The starting design was a nanobody directed against a bacterial plasmid stabilization protein, and it sat mainly along one target helix, with CDR2 reaching the neighbouring strand. All structures and binding effects described here were computed, not measured. Residues are numbered sequentially along each chain, without an antibody numbering scheme.

Target: MYTIVVSHSAEKDLERLPNAILKRVVIAIDGLASEPRPSGCKKLKGEKEQLYRVRIGDYRIIYMIADKIQVVDIRRIRHRKEVYE

Starting design: QVQLVESGGGLVQAGDSLTLSCAASGRTSSIILLGWFRQHPGKEREFVASIIKVIGTTYYADSVKGRFTISRDDVKNMVYLQMNSLKPEDTAVYYCAAESKDDDNPELGYFPYWGQGTQVTVSS

Modelled complex:
Amino acid sequence: MYTIVVSHSAEKDLERLPNAILKRVVIAIDGLASEPRPSGCKKLKGEKEQLYRVRIGDYRIIYMIADKIQVVDIRRIRHRKEVYE
Amino acid sequence: QVQLVESGGGLVQAGDSLTLSCAASGRTSSIILLGWFRQHPGKEREFVASIIKVIGTTYYADSVKGRFTISRDDVKNMVYLQMNSLKPEDTAVYYCAAESKDDDNPELGYFPYWGQGTQVTVSS
């Protein structure tokens, strides 16, 4: 099991989510604790950090995986329009 | 199936502190939200506090903010309510409640699982 850490920015992002999206995001983050690279995750290229994203409706969870210490660091939860920018 | 059992209630004086505990069993890995509610005599249950299990985000009713703290211990499958600066108005039966990821409700905050309750009485 990986330990979930939530960045300050991700905490702010969570506060702004619609309630139904919030529940789906919470369930997805819970799934990352047991499988940090689920089907449909994508590694983000061009980043200095090893960042991944998963899709939840119109939103994306952006996170980092530190396998050696078994941590998933939730960095941002952003609308798909923001991710393409 | 999730089962919840509260403990730690009792009779205390105004201004005292008390910690309630809730032990979860059964399909505890399916739990995504844990909470405390209370029921005053002759009234409906009211929300006190909740915590999102995986991310630790907490929510509090205005009447308890700054005085009560919810926490959990995922290894022991426990949730706690630390109650400080107790007032006679806090006298109620306190219930532990949980939401499972397997429930049909599309939004967080629906609690199908409940404990039997523990009495807290705060005297003047």
């Amino acid at each position: 099991m990986y330990t979930i850490v939530v960045s300050h920015s991700a905490e702010k992002d969570l506060e702004r989510l619609p309630n139904a999206i919030l529940k789906r995001v919470v369930i997805a983050i819970d799934g990352l604790a047991s499988e940090p690279r689920p089907s449909g995750c994508k590694k983000l290229k061009g980043e200095k950090e090893q960042l991944y994203r998963v899709r939840i409706g119109d939103y994306r969870i952006i996170y980092m995986i530190a396998d050696k210490i078994q941590v998933v660091d939730i960095r941002r939860i952003r609308h798909r329009k923001e991710v393409y920018e | 199936q999730v089962q919840l059992v509260e403990s730690g209630g009792g009779l205390v004086q105004a201004g005292d502190s008390l910690t309630l505990s809730c032990a979860a069993s059964g399909r505890t890995s399916s739990i995504i939200l844990l909470g405390w509610f209370r029921q005053h005599p002759g009234k409906e249950r009211e929300f006190v506090a909740s915590i999102i299990k995986v991310i630790g985000t907490t929510y509090y009713a205005d009447s308890v903010k700054g005085r009560f703290t919810i926490s959990r211990d995922d290894v022991k499958n426990m949730v706690y309510l630390q109650m400080n600066s107790l007032k006679p108005e806090d006298t109620a039966v306190y219930y532990c409640a949980a939401e499972s990821k397997d429930d049909d409700n599309p939004e967080l905050g629906y609690f199908p699982y409940w404990g039997q309750g523990t009495q807290v009485t705060v005297s003047s």

In CDR1, the binder's I32 rested against target K23 and I27. In CDR2, I52, V54 and I55 covered a largely hydrophobic surface formed by target I4, V6, V26, I29 and D30. CDR3 supplied salt bridges, from E99 to target K23 and from K101 to target D30, while its L108 lay against target L22 and K23. Each step mutated the parent sequence, the best design up to that point, and was judged against it.

The first step combined S29Y, V54D and Y59G. V54 had contacted target I4, I29 and D30, while S29 only grazed D30 and Y59 grazed L22. The result was a large predicted loss. Neither Y29 nor G59 held a steady contact, and D54 left I29 and brought its negative charge close to D30. Repulsion was a plausible cause, though the other mutations may have contributed.

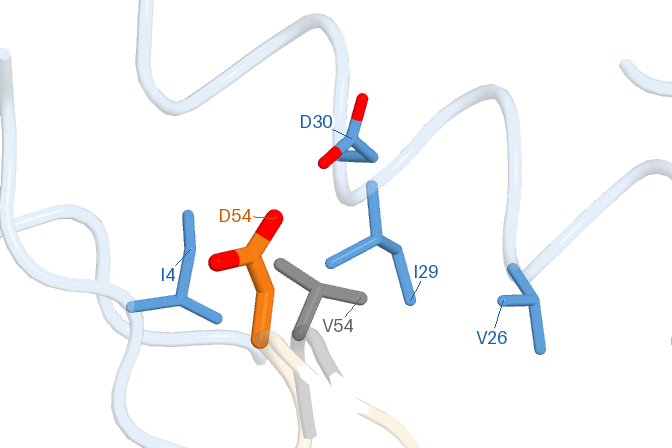
V54D beside target I4, V26, I29 and D30, with the old side chain gray, the new one orange and target residues blue. These views use one predicted model apiece and draw its polar contacts as dashes; a bond that most other predictions lack is treated as absent in the text.

Next came I52L, S100F and N105K. I52 had leaned on target V26, S100 had brushed K23, and N105 had made a backbone hydrogen bond with K23. This variant scored far below the parent sequence. The new residues kept those contacts, and although V54 slipped off target I29, the interface offered no clear explanation.

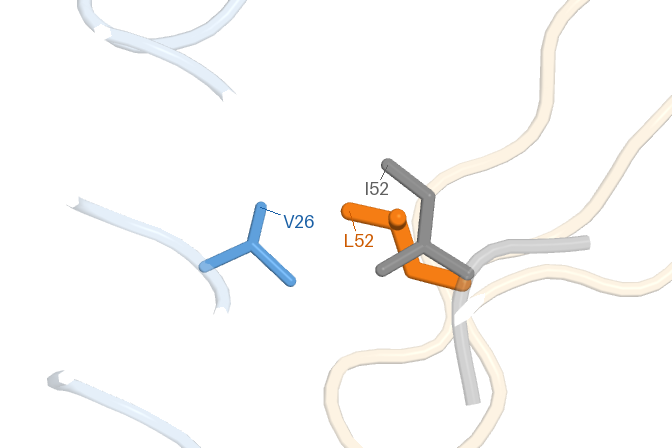
I52L with target V26.

I32L, E99R and L108I replaced residues that all met target K23, with I32 also touching I27 and L108 touching L22. The set was predicted to be severely damaging, and the complex could not be modelled reliably. An arginine in place of the salt-bridging glutamate might repel K23, but its effect was not isolated.

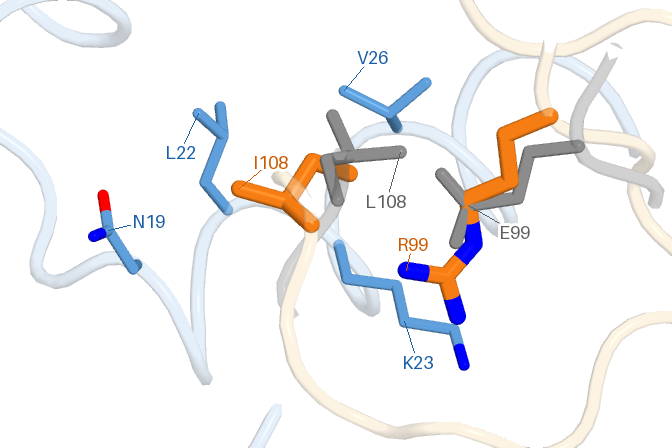
L108I and E99R with target N19, L22, K23 and V26.

P106D altered a CDR3 proline that skimmed target A20 and K23. It was expected to hurt binding. The aspartate made the same faint contacts and formed no salt bridge with K23, so it may have added a charge that this spot did not reward.

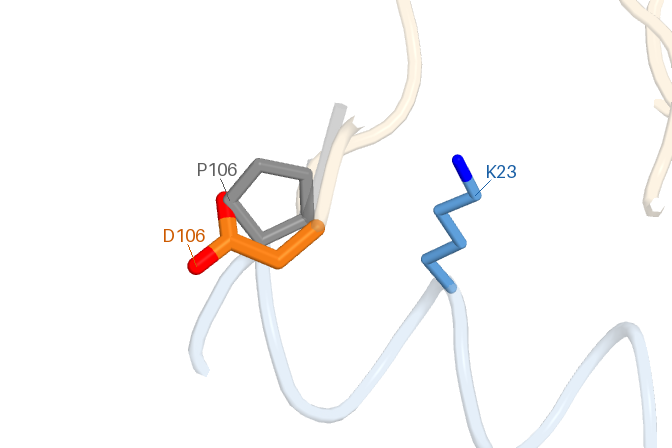
P106D with target K23.

T57I changed a CDR2 threonine that had no lasting contact with the target. The mutation was predicted to be advantageous and entered the parent sequence. I57 reached target E11 and L14, although I32 lost touch with I27. The larger, nonpolar side chain probably helped by extending the buried surface.

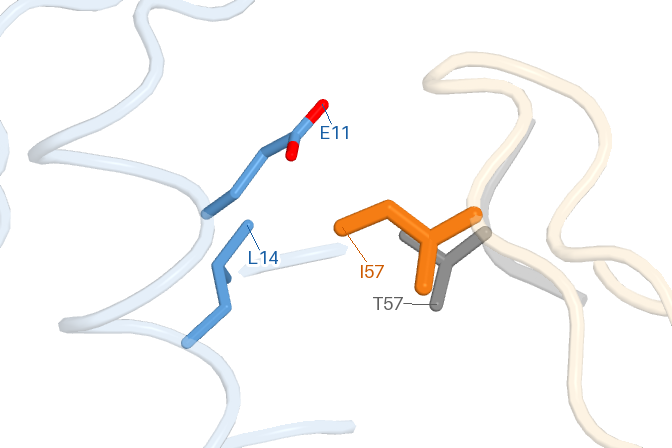
T57I with target E11 and L14.

V54F put an aromatic ring where valine had nestled among target I4, I29 and D30. It brought a large predicted loss. Of those partners F54 retained only D30, suggesting that a broad, rigid ring fitted this site poorly.

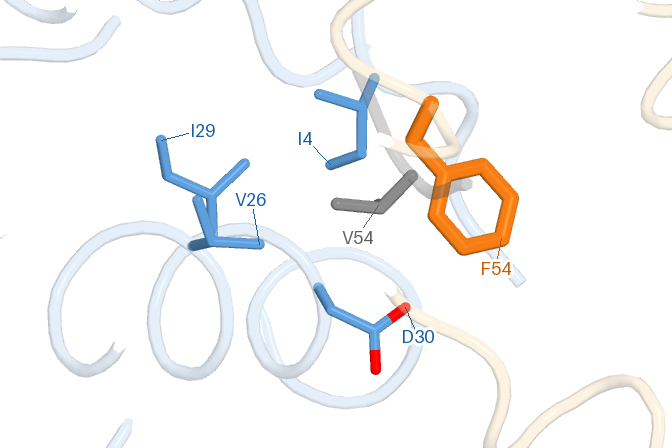
V54F with target I4, V26, I29 and D30.

V54N replaced the same valine with a small polar residue, and the variant scored below the parent sequence. N54 hydrogen-bonded to target D30 but gave up I4 and I29. The bond apparently did not repay the lost nonpolar contact.

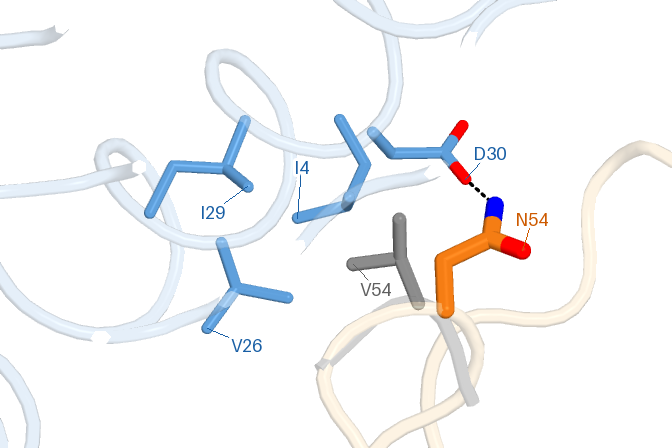
V54N with target I4, V26, I29 and D30.

P106K, E107Y and L108Y then remodelled a stretch of CDR3. P106 had lightly touched target A20 and K23, E107 had lain against N19 and A20, and L108 against L22 and K23. Together they were expected to hurt considerably. K106 only grazed A20, Y107 found no stable partner, and Y108 contacted N19 and L22 but not K23. In CDR2, V54 and I55 both left target I29, hinting at a shift of the whole binder.

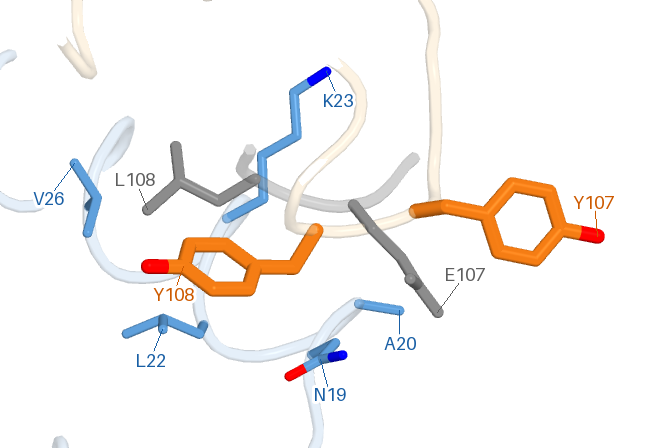
L108Y and E107Y with target N19, A20, L22, K23 and V26.

Another step joined K101S, E107N and L108F. K101 had touched target I27 as well as pairing with D30, while E107 and L108 still covered N19, A20, L22 and K23. The combination was predicted to be tolerated, with no clear gain, and was not carried forward. S101 kept I27 but lost the salt bridge, and N107 only skimmed N19 and K23. F108 added contact with V26 and a backbone hydrogen bond to N19, so gains and losses may have cancelled.

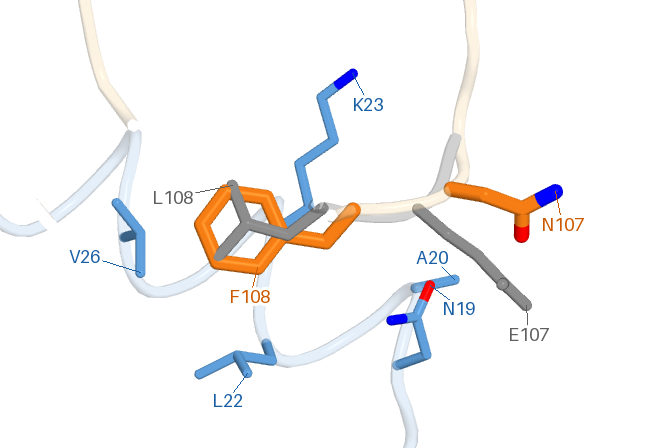
L108F and E107N with target N19, A20, L22, K23 and V26.

L108F was then made alone, replacing the leucine that lay on target L22 and K23. It gave a predicted gain and was kept. F108 held both contacts and again added V26 and the backbone bond to N19, while E107 loosened from N19 and A20. The ring probably covered the helix face more fully than leucine could. By comparison, K101S and E107N together appeared to have offset this benefit in the previous step.

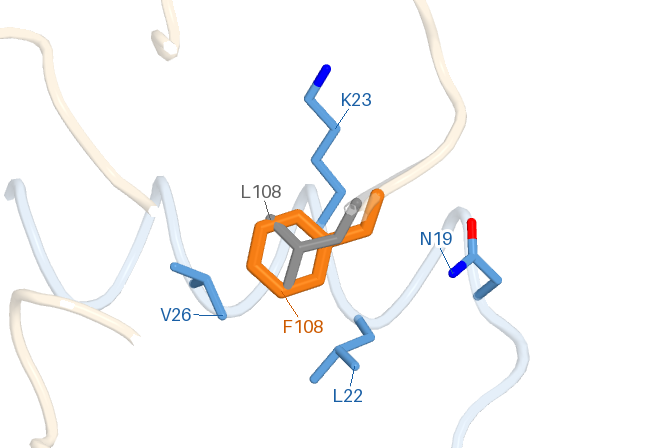
L108F with target N19, L22, K23 and V26.

V54R, P106I and E107Q followed. V54 had sat against target I4, I29 and D30, whereas P106 and E107 made only glancing contacts around N19 and K23. The variant scored above the parent sequence and replaced it. R54 lay along I4, D30 and A33 and formed a salt bridge with D30, and I55 moved from I29 to I4. I106 and Q107 remained peripheral. Arginine's slender stem and positive tip could suit this partly nonpolar, partly acidic site, but the gain belonged to the three mutations together.

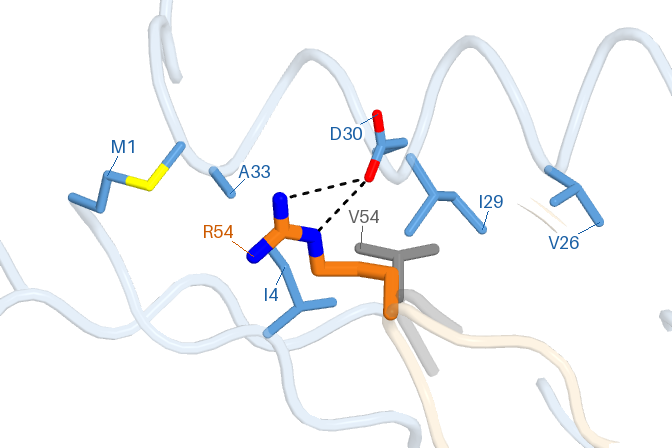
V54R with target M1, I4, V26, I29, D30 and A33.

R54K, S100N and N105L changed the arginine paired with target D30, the serine that brushed K23, and the asparagine with a backbone bond to K23. The predicted loss was large, and no trustworthy binding arrangement emerged. Lysine preserved the charge, but with two other mutations present, whether it could stand in for arginine remained unknown.

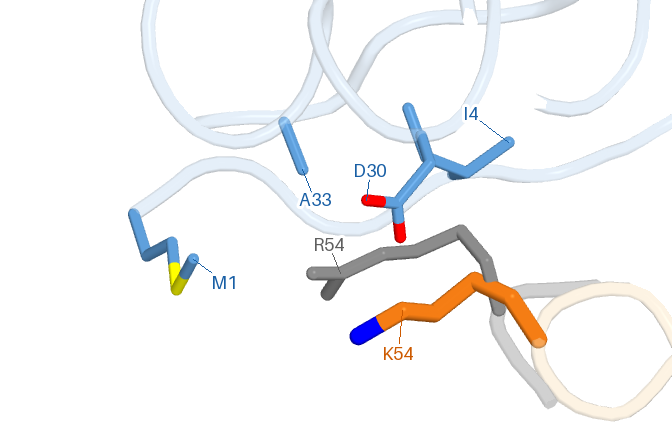
R54K with target M1, I4, D30 and A33.

R54P alone removed the side chain that spanned target I4, D30 and A33. It was predicted to be damaging. P54 touched V26 and D30 without a salt bridge, and I55 moved back from I4 to I29. This supported a real contribution from arginine, although proline may also have constrained the loop.

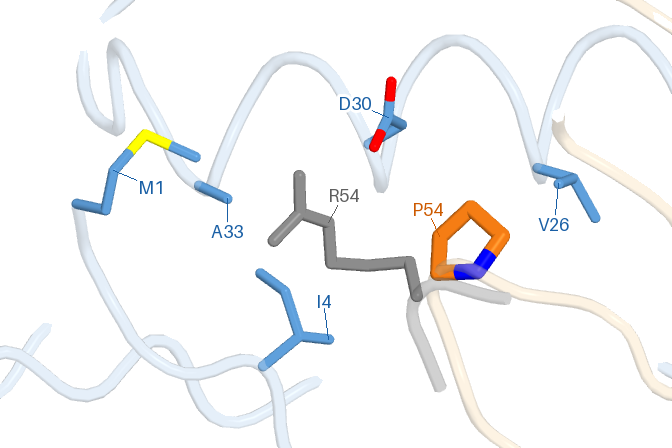
R54P with target M1, I4, V26, D30 and A33.

S100Y enlarged the CDR3 serine that lay just within reach of target K23. The variant scored far below the parent sequence. Y100 made the same marginal contact, so the contacts did not explain the drop. As S100F had also appeared in a large loss, a bulky ring here may disturb the loop itself.

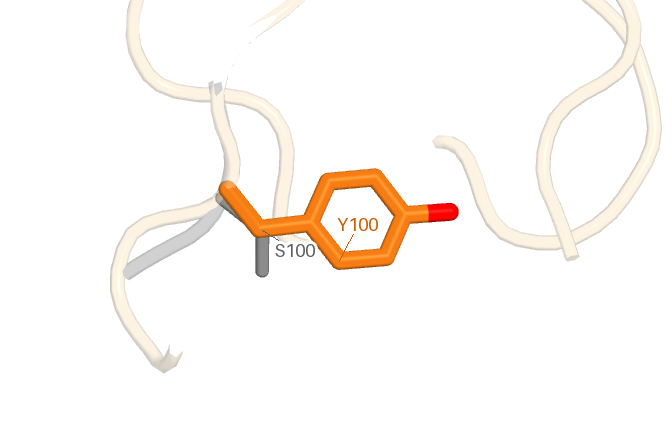
S100Y, with no target residue near enough to be drawn.

E99D shortened the acidic side chain paired with target K23. It was predicted to be tolerated, scoring about level with the parent sequence, which kept E99. D99 preserved the salt bridge, suggesting that charge mattered more here than length.

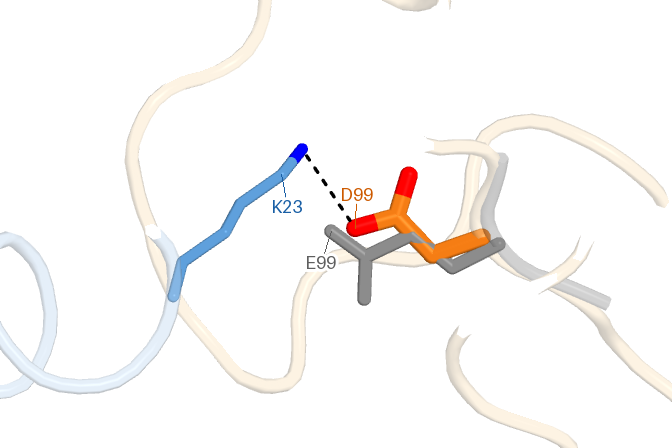
E99D with target K23.

R54T, I106V and F108Y were made together. R54 had paired with target D30, I106 had skimmed N19, A20 and K23, and F108 had covered L22, K23 and V26. They were expected to hurt badly, and the binder could not be placed with confidence. Threonine could not form the salt bridge, and tyrosine added a hydroxyl to a ring on a largely nonpolar surface, but the blame could not be divided.

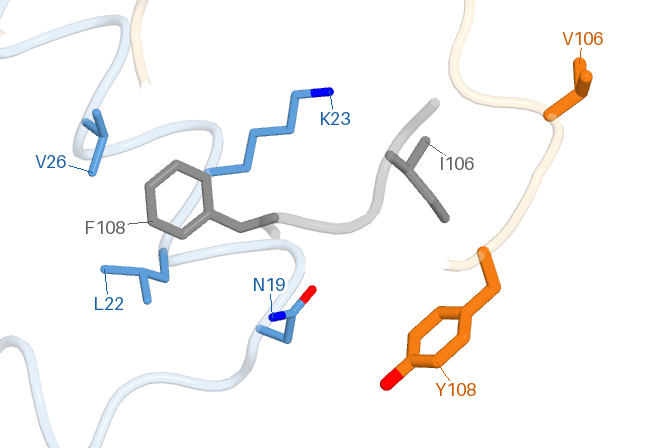
F108Y and I106V, laid onto the parent's pose, with target N19, L22, K23 and V26.

The best design carried V54R, T57I, P106I, E107Q and L108F. It scored far above the starting design, and its interface was predicted with confidence.

Final design: QVQLVESGGGLVQAGDSLTLSCAASGRTSSIILLGWFRQHPGKEREFVASIIKRIGITYYADSVKGRFTISRDDVKNMVYLQMNSLKPEDTAVYYCAAESKDDDNIQFGYFPYWGQGTQVTVSS

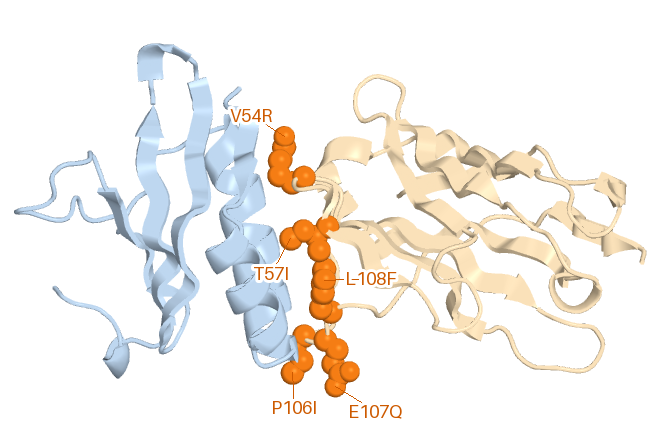
The whole final complex, with the target pale blue, the binder pale orange and side chains that differ from the start as orange spheres.

For this target, the predictions favored nonpolar coverage of the helix and adjacent strand, flanked by complementary charges. Binder F108 suited target L22, K23 and V26 better than leucine, and isoleucine at 57 reached toward target E11 where threonine had not. I32, I52 and I55 supplied the remaining nonpolar contact, though none was tested alone. Target K23 was met by an acid at binder position 99, either glutamate or aspartate, and by a backbone bond with N105. Target D30 was met by K101 and by R54, which also lay against I4 and A33.

The predictions argued against phenylalanine, asparagine or proline at binder position 54, tyrosine at 100 and aspartate at 106. Aspartate at 54, arginine at 99 and tyrosine at 108 also looked unfavorable, but were seen only alongside other mutations.